# Computed variants of a two-helix minibinder against an Acinetobacter phasin domain-containing protein

An arginine set among methionines and isoleucines is the most distinctive feature of this site, a positive charge on an otherwise largely greasy helical surface. The target is a phasin domain-containing protein from Acinetobacter, and the sequence used may be one domain of it. The binder is a 73-residue minibinder with two helices joined by a loop.

Target sequence: MGAQMKVEAKTYNAGDLADAYSEMLERNESIGYMLQVLQNEITLLPKLTGLDEIYFQSITRCFGVIEQLSYDNMQRMASSAEKFEEQFKKGYKALK

Starting design: MDEAVKRAVRSYQESSGRLASILDELDELVAEMYRRVPGDPSLEKGVRLVRSMKRNVDEEQEILAELAAALEP

Structure prediction before any mutation:
């Protein structure tokens, strides 16, 4: 049933929106975790491999940007989730 | 409220696009390091981690595109 064409589903209730934002929150949390693991993995690489320091400067900049973007997304998602939950309650009442 | 939700979705699309760009840059950096030190287990893991992060952003962008389409028309 969930196979194919998505084009037909133009209606999103507040519950569908809450579910979508919950999945996006989970994905941002997973990115943050994977970034932390990557940081731990490459911390000793300059000593072990002789790689140029410039790679680690660039990577550190990327880490900072990724962390900031992930934090900003989570803040917005939390605010939106509260609004979607309230809309869901109103929509559910209206249908009854 | 619909307008606030639409604005939020657009803001997320912009932020997710920036995240995708930075992950592409990180991907190139880790891949270049791996070419210089082939077989290094930390760099192999790093390549896989960046790939997984990019996959998560791709799926997030798909959700956002569906939301935008559902809310804009």
């Amino acid at each position: 049933m969930g196979a194919q064409m998505k084009v037909e589903a133009k209606t999103y209730n507040a519950g569908d929106l809450a579910d979508a934002y919950s999945e996006m929150l989970e994905r941002n949390e997973s990115i943050g975790y994977m970034l932390q693991v990557l940081q731990n993995e490459i911390t000793l690489l300059p000593k072990l491999t002789g790689l140029d320091e410039i790679y680690f400067q660039s990577i550190t900049r990327c880490f900072g940007v990724i962390e900031q973007l992930s934090y900003d997304n989570m803040q917005r998602m939390a605010s939106s989730a509260e609004k979607f939950e309230e809309q869901f309650k109103k929509g559910y009442k209206a249908l009854k | 409220m619909d307008e606030a939700v639409k604005r939020a979705v657009r803001s997320y699309q912009e932020s997710s696009g920036r995240l995708a760009s930075i992950l592409d840059e990180l991907d190139e950096l880790v891949a270049e390091m791996y070419r210089r030190v082939p077989g290094d287990p930390s760099l192999e893991k790093g390549v896989r981690l960046v790939r997984s992060m990019k996959r998560n952003v791709d799926e997030e962008q798909e959700i956002l595109a569906e939301l935008a389409a559902a809310l804009e028309p």

The arginine is target R27. In the starting model, binder N56 hydrogen-bonded to it and binder E59 formed a salt bridge with it. Nearby, the binder's helix 2 ran along target M24, I31, M34 and L38, while helix 1 covered I59, C62, I66 and L69. Charged target residues E41, R61 and R76 lay around this greasy surface.

All structures here are computed models, and whether a change helped, hurt or left binding alone was also a matter of calculation, not measurement. Each variant was compared with the baseline, the best design so far. A variant that came out ahead became the next baseline; otherwise the baseline stood.

**Variant 1.** K45N/E60Q changed two helix 2 residues of the starting design. K45 had formed a salt bridge with target E41, and E60 had packed on target M24 and hydrogen-bonded to N28. The variant underperformed in silico by a wide margin. The model settled on no reliable placement for either new residue. Both changes removed a charge, which may have weakened the polar contacts, but the pair cannot be separated here.

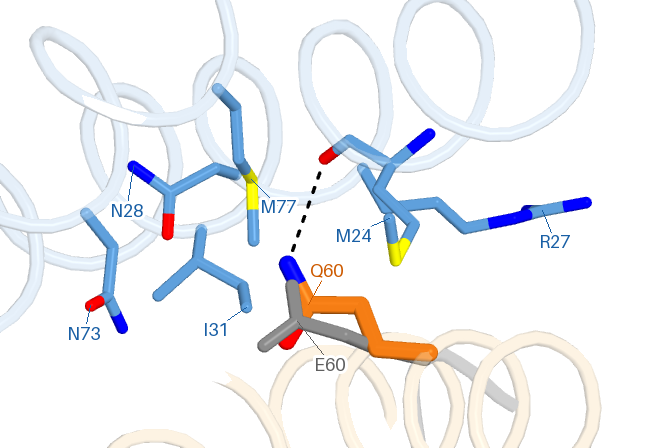
Close-up of E60Q, with the old side chain in gray, the new one in orange and target residues M24, R27, N28, I31, N73 and M77 in blue. These views use one predicted model apiece and draw its polar contacts as dashes; some don't hold up in repeat predictions, and the text doesn't count them.

**Variant 2.** N56L/I63L altered two more helix 2 positions. N56 had hydrogen-bonded to target R27 and packed on R27 and I31; I63 had packed on target A20, E23 and M24. In the prediction this pair came out behind the baseline. L56 packed on I31 and M34 instead of R27, while L63 kept all three of the old contacts. Losing a polar partner for the arginine is a plausible cause, though the I63L change may have contributed.

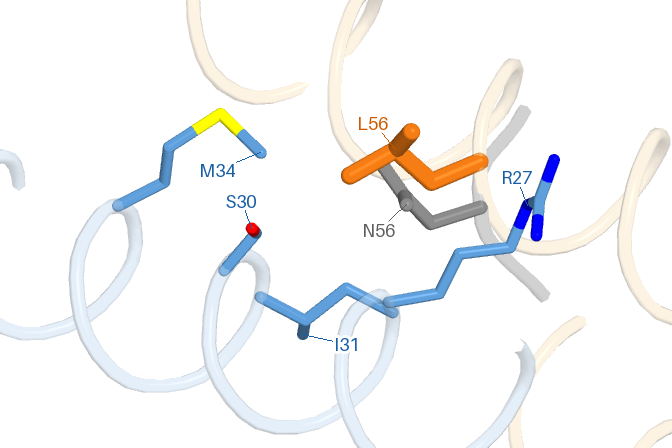
Close-up of N56L with target residues R27, S30, I31 and M34.

**Variant 3.** E25N was a single change on helix 1, where E25 had made a salt bridge with target R61 and packed on C62. The variant came out behind. N25 made only slight contact with C62, and the salt bridge was gone, as was a hydrogen bond between binder S11 and target R76. The loss of negative charge opposite R61 probably mattered.

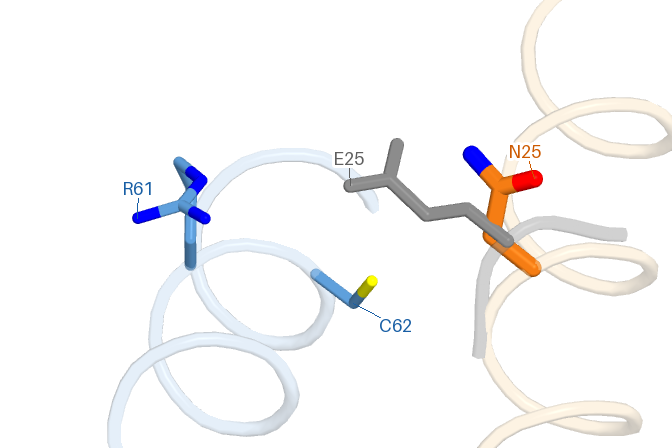
Close-up of E25N with target residues R61 and C62.

**Variant 4.** E25Q/L49T returned to E25 and added a change on helix 2, where L49 had packed on target M34, V37 and L38. This variant, too, underperformed the baseline in silico. Q25 was left with a faint contact to C62, and T49 kept M34 and L38 but lost V37. Glutamine matches glutamate in length but lacks its charge, and threonine is smaller and more polar than leucine; either change could have cost binding in the model.

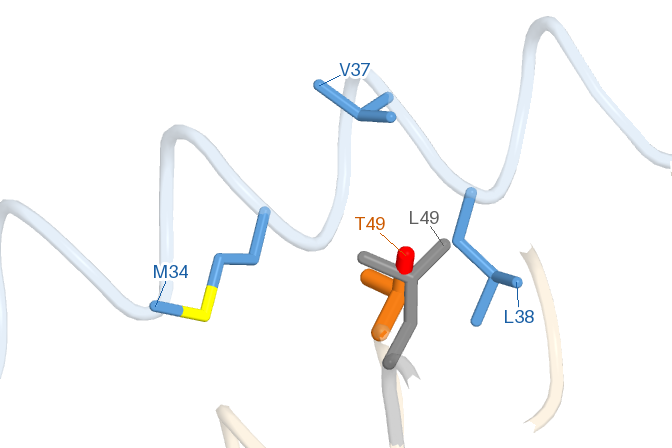
Close-up of L49T with target residues M34, V37 and L38.

**Variant 5.** L49F/E60Y placed two aromatic residues on helix 2, at the positions that had packed on target M34, V37 and L38 (L49) and on M24 with a hydrogen bond to N28 (E60). It fell far behind in the prediction. F49 nevertheless retained all three contacts, and Y60 packed on M24 and M77 and hydrogen-bonded to N73. Elsewhere, binder L26 lost its contact with L38. The added bulk may have disturbed the packing, but the contacts do not show which change was responsible.

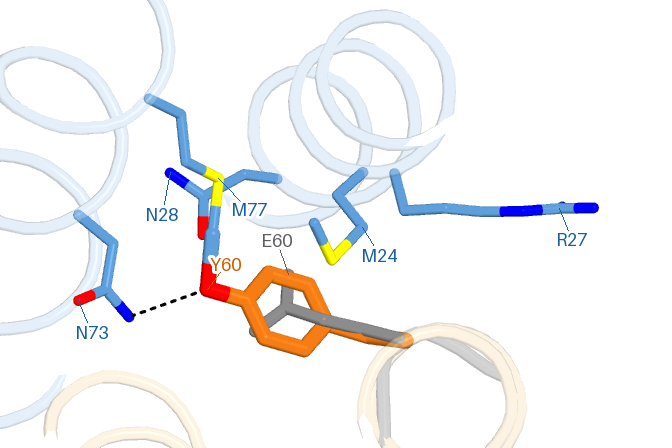
Close-up of E60Y with target residues M24, R27, N28, N73 and M77.

**Variant 6.** L26R put a charged side chain in the middle of helix 1, where L26 had packed on target L38, I59, C62 and F63. The predicted loss was large. No dependable placement emerged for R26. A long, positively charged side chain is a poor match for a pocket lined by greasy residues, which likely explains the result.

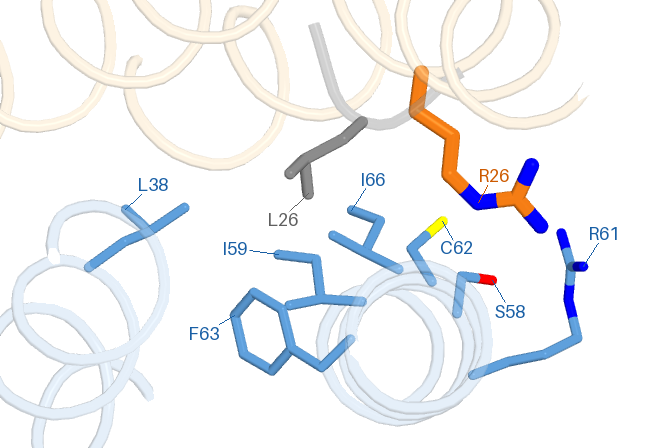
L26R, the variant laid onto the earlier design's pose, with target residues L38, S58, I59, R61, C62, F63 and I66.

**Variant 7.** L43I/M53F exchanged hydrophobic residues for other hydrophobic residues on helix 2. L43 had packed on target L45, and M53 on I31, M34 and L35. Here again the variant underperformed by a wide margin, with neither new side chain placed reliably. Phenylalanine is more rigid than methionine and may have fitted less well, but L43I was changed alongside it and its share is unknown.

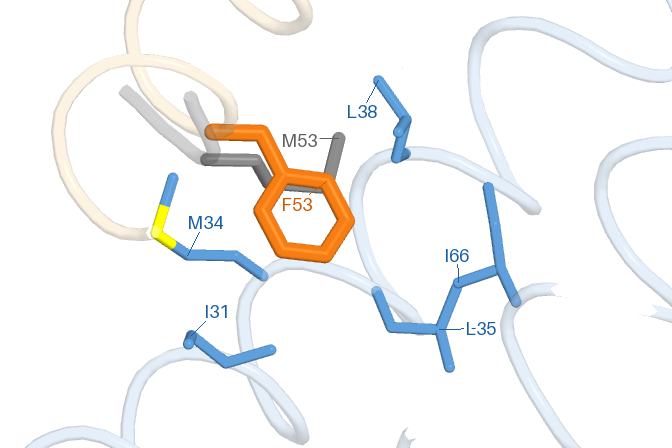
Close-up of M53F with target residues I31, M34, L35, L38 and I66.

**Variant 8.** K45E reversed the charge at a helix 2 position where lysine had packed on target E41 and formed a salt bridge with it. The variant came out behind the baseline. E45 still packed on E41, but two negative charges now faced each other, and their repulsion is the likely reason.

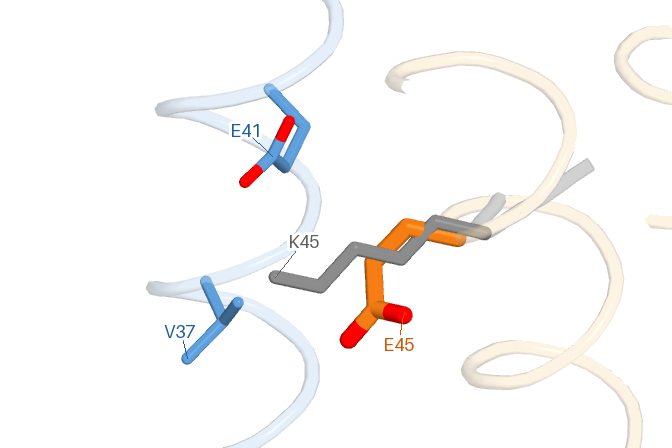
Close-up of K45E with target residues V37 and E41.

**Variant 9.** M1E/L19A combined a change at the binder's first residue, where M1 had made only marginal contact with target Q87, with one on helix 1, where L19 had packed on target I66 and L69. The prediction placed it behind. E1 had no steady contact, and A19 kept only a trace of L69. Binder Y12 also shifted, leaving target Y21 and R76 for M24. Alanine's smaller side chain probably left part of the greasy surface uncovered, though M1E was not tested separately.

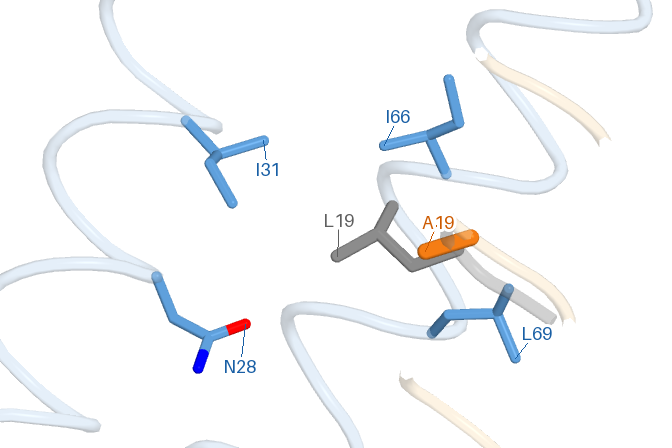
Close-up of L19A with target residues N28, I31, I66 and L69.

**Variant 10.** R36F/K45H changed the end of helix 1 and the start of helix 2. R36 had packed on target L51 and Y55 and hydrogen-bonded to Y55; K45 had its salt bridge with target E41. In silico, the variant underperformed heavily. Neither F36 nor H45 was placed with confidence. Both changes gave up a long, positively charged side chain, a plausible shared cause that cannot be assigned to either one.

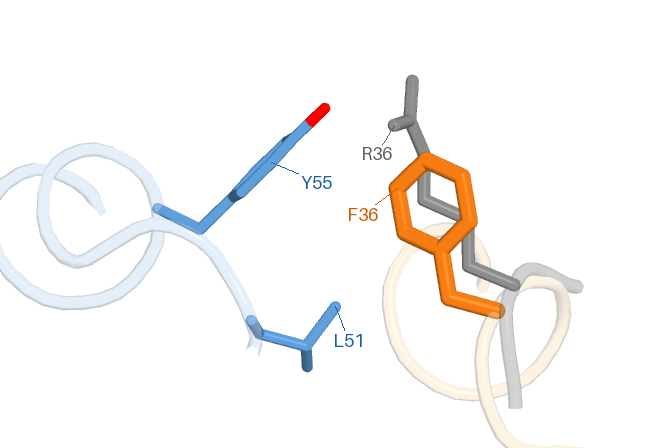
Close-up of R36F with target residues L51 and Y55.

**Variant 11.** E59Y replaced a helix 2 glutamate that had packed on target R27 and formed a salt bridge with it, while lying close to the like charge of target E23. The variant matched the baseline in the prediction, which was therefore kept. Y59 packed on both E23 and R27. Relief from the nearby like charge may have offset the lost salt bridge.

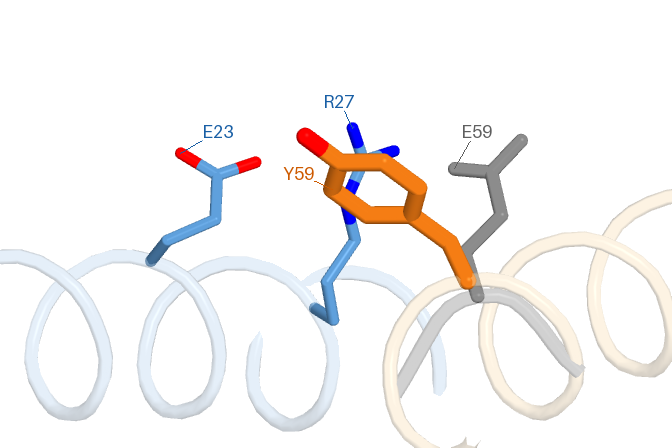
Close-up of E59Y with target residues E23 and R27.

**Variant 12.** S15Q lengthened a helix 1 side chain that had hydrogen-bonded to target N73. It ranked level with the baseline, which again stood. Q15 made only glancing contact with N73, so the original hydrogen bond probably contributed little to predicted binding.

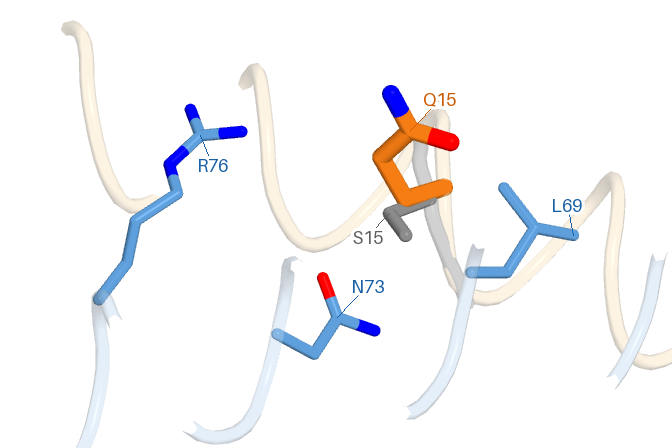
Close-up of S15Q with target residues L69, N73 and R76.

**Variant 13.** I63M tested helix 2 position 63 alone, where isoleucine had packed on target A20, E23 and M24. The variant came out behind. M63 packed on the same three residues, so the contacts do not explain the loss; methionine's different shape and greater flexibility may have played a part.

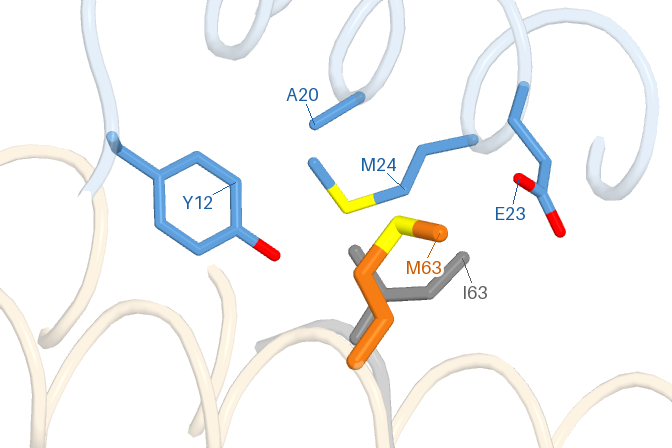
Close-up of I63M with target residues Y12, A20, E23 and M24.

**Variant 14.** Y12F removed a single hydroxyl group from helix 1. Y12 had packed on target Y21 and R76 and hydrogen-bonded to the backbone of R76. The variant outperformed the baseline in silico by a wide margin and became the new baseline. F12 gave up the hydrogen bond but packed on N73 and M77 as well as Y21 and R76. A purely hydrophobic ring probably suited this packing better than one carrying a polar group.

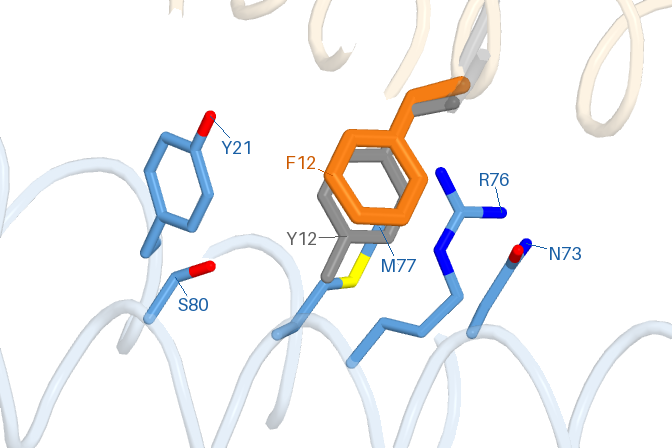
Close-up of Y12F with target residues Y21, N73, R76, M77 and S80.

**Variant 15.** N56L/E60Q, built on the F12 baseline, revisited two helix 2 positions. N56 had hydrogen-bonded to target R27 and packed on R27 and I31; E60 had packed on M24 and hydrogen-bonded to N28. It came out far behind. L56 packed on R27, S30, I31 and M34, while Q60 packed on M24 and R27 and hydrogen-bonded to the backbone of M24. More contacts did not rescue the pair, perhaps because both changes made the surroundings of R27 less suited to its charge.

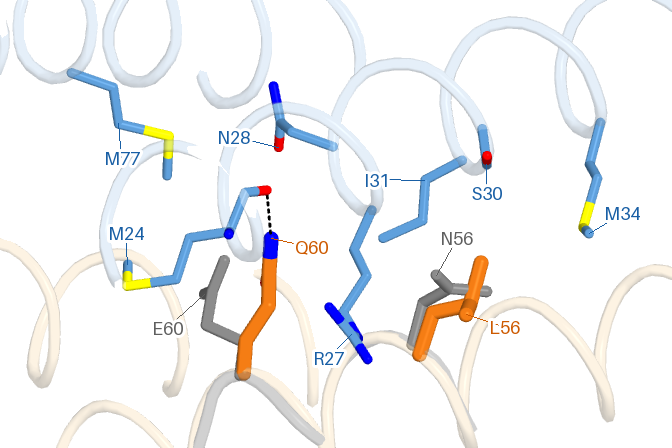
Close-up of E60Q and N56L with target residues M24, R27, N28, S30, I31, M34 and M77.

**Variant 16.** V5T/D40N joined a helix 1 change with one in the loop. V5 had packed on target F84, and D40 had made slight contact with L45. In the prediction the variant came out ahead, and it became the baseline. T5 kept only a weak contact with F84, while N40 lightly touched L45 and T49. These contacts do not account for the gain, and the two changes were not separated.

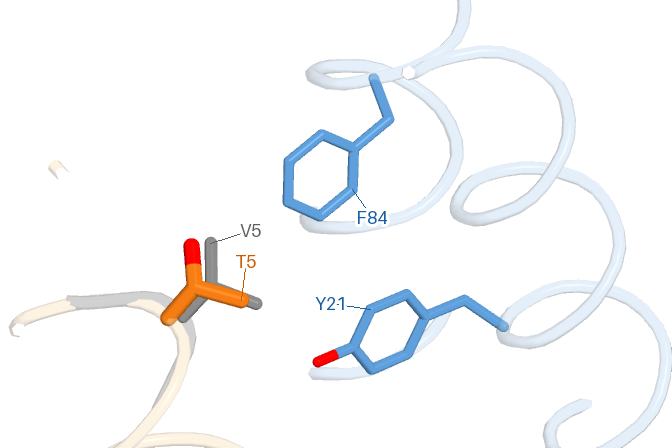
Close-up of V5T with target residues Y21 and F84.

**Variant 17.** E60Q was made alone on the updated baseline, where E60 packed on target M24 and hydrogen-bonded to N28. It underperformed by a wide margin. Q60 packed on M24 and R27 and hydrogen-bonded to the backbone of M24. With its contacts largely maintained, the missing negative charge near R27 is the likeliest cause.

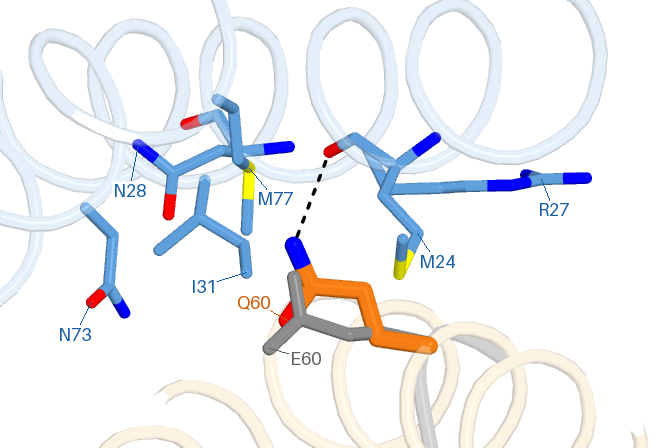
Close-up of E60Q with target residues M24, R27, N28, I31, N73 and M77.

**Variant 18.** I22V trimmed a helix 1 side chain that had packed on target C62, V65 and I66. The result was a tie with the baseline, which was retained. V22 packed on the same three residues, consistent with a small loss of bulk being tolerated here.

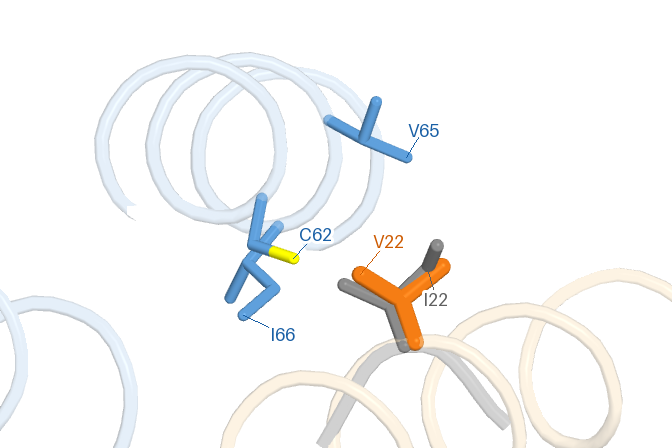
Close-up of I22V with target residues C62, V65 and I66.

The best design overall was therefore the variant 16 sequence, carrying V5T, Y12F and D40N. It was predicted to outperform the starting design by a wide margin.

Final design: MDEATKRAVRSFQESSGRLASILDELDELVAEMYRRVPGNPSLEKGVRLVRSMKRNVDEEQEILAELAAALEP

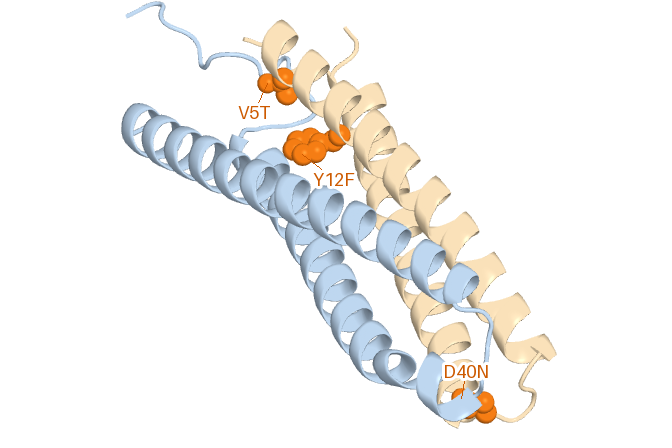
The whole final complex, with the target in pale blue, the binder in pale orange and the side chains that differ from the start as orange spheres.

## What this target wants from a binder

The predictions favor a greasy helix 1 against the target's own greasy surface. Position 26 needs a hydrophobic side chain facing L38, I59, C62 and F63, and a charge there should be avoided. Position 22 accepts either isoleucine or valine. Leucine at 19 appears useful, although its replacement by alanine was tested only with M1E. Position 12 favors phenylalanine over tyrosine beside Y21, N73, R76 and M77.

Charge matters around the edges. Glutamate is favored at 60, near R27, and at 25, opposite R61. Position 45 favors a positive charge facing E41, and a negative one should be avoided. At 59, glutamate and tyrosine ranked alike, and at 15 serine and glutamine did too.

On helix 2, isoleucine is favored at 63 over methionine. Keeping N56, L49, L43 and M53, along with R36 on helix 1, is the cautious choice, since changes there came out behind only in combination with others. The gain from V5T/D40N likewise belongs to the pair. More contacts alone were no guarantee of a better prediction; matching charge and greasy character to each part of the site was the more consistent guide.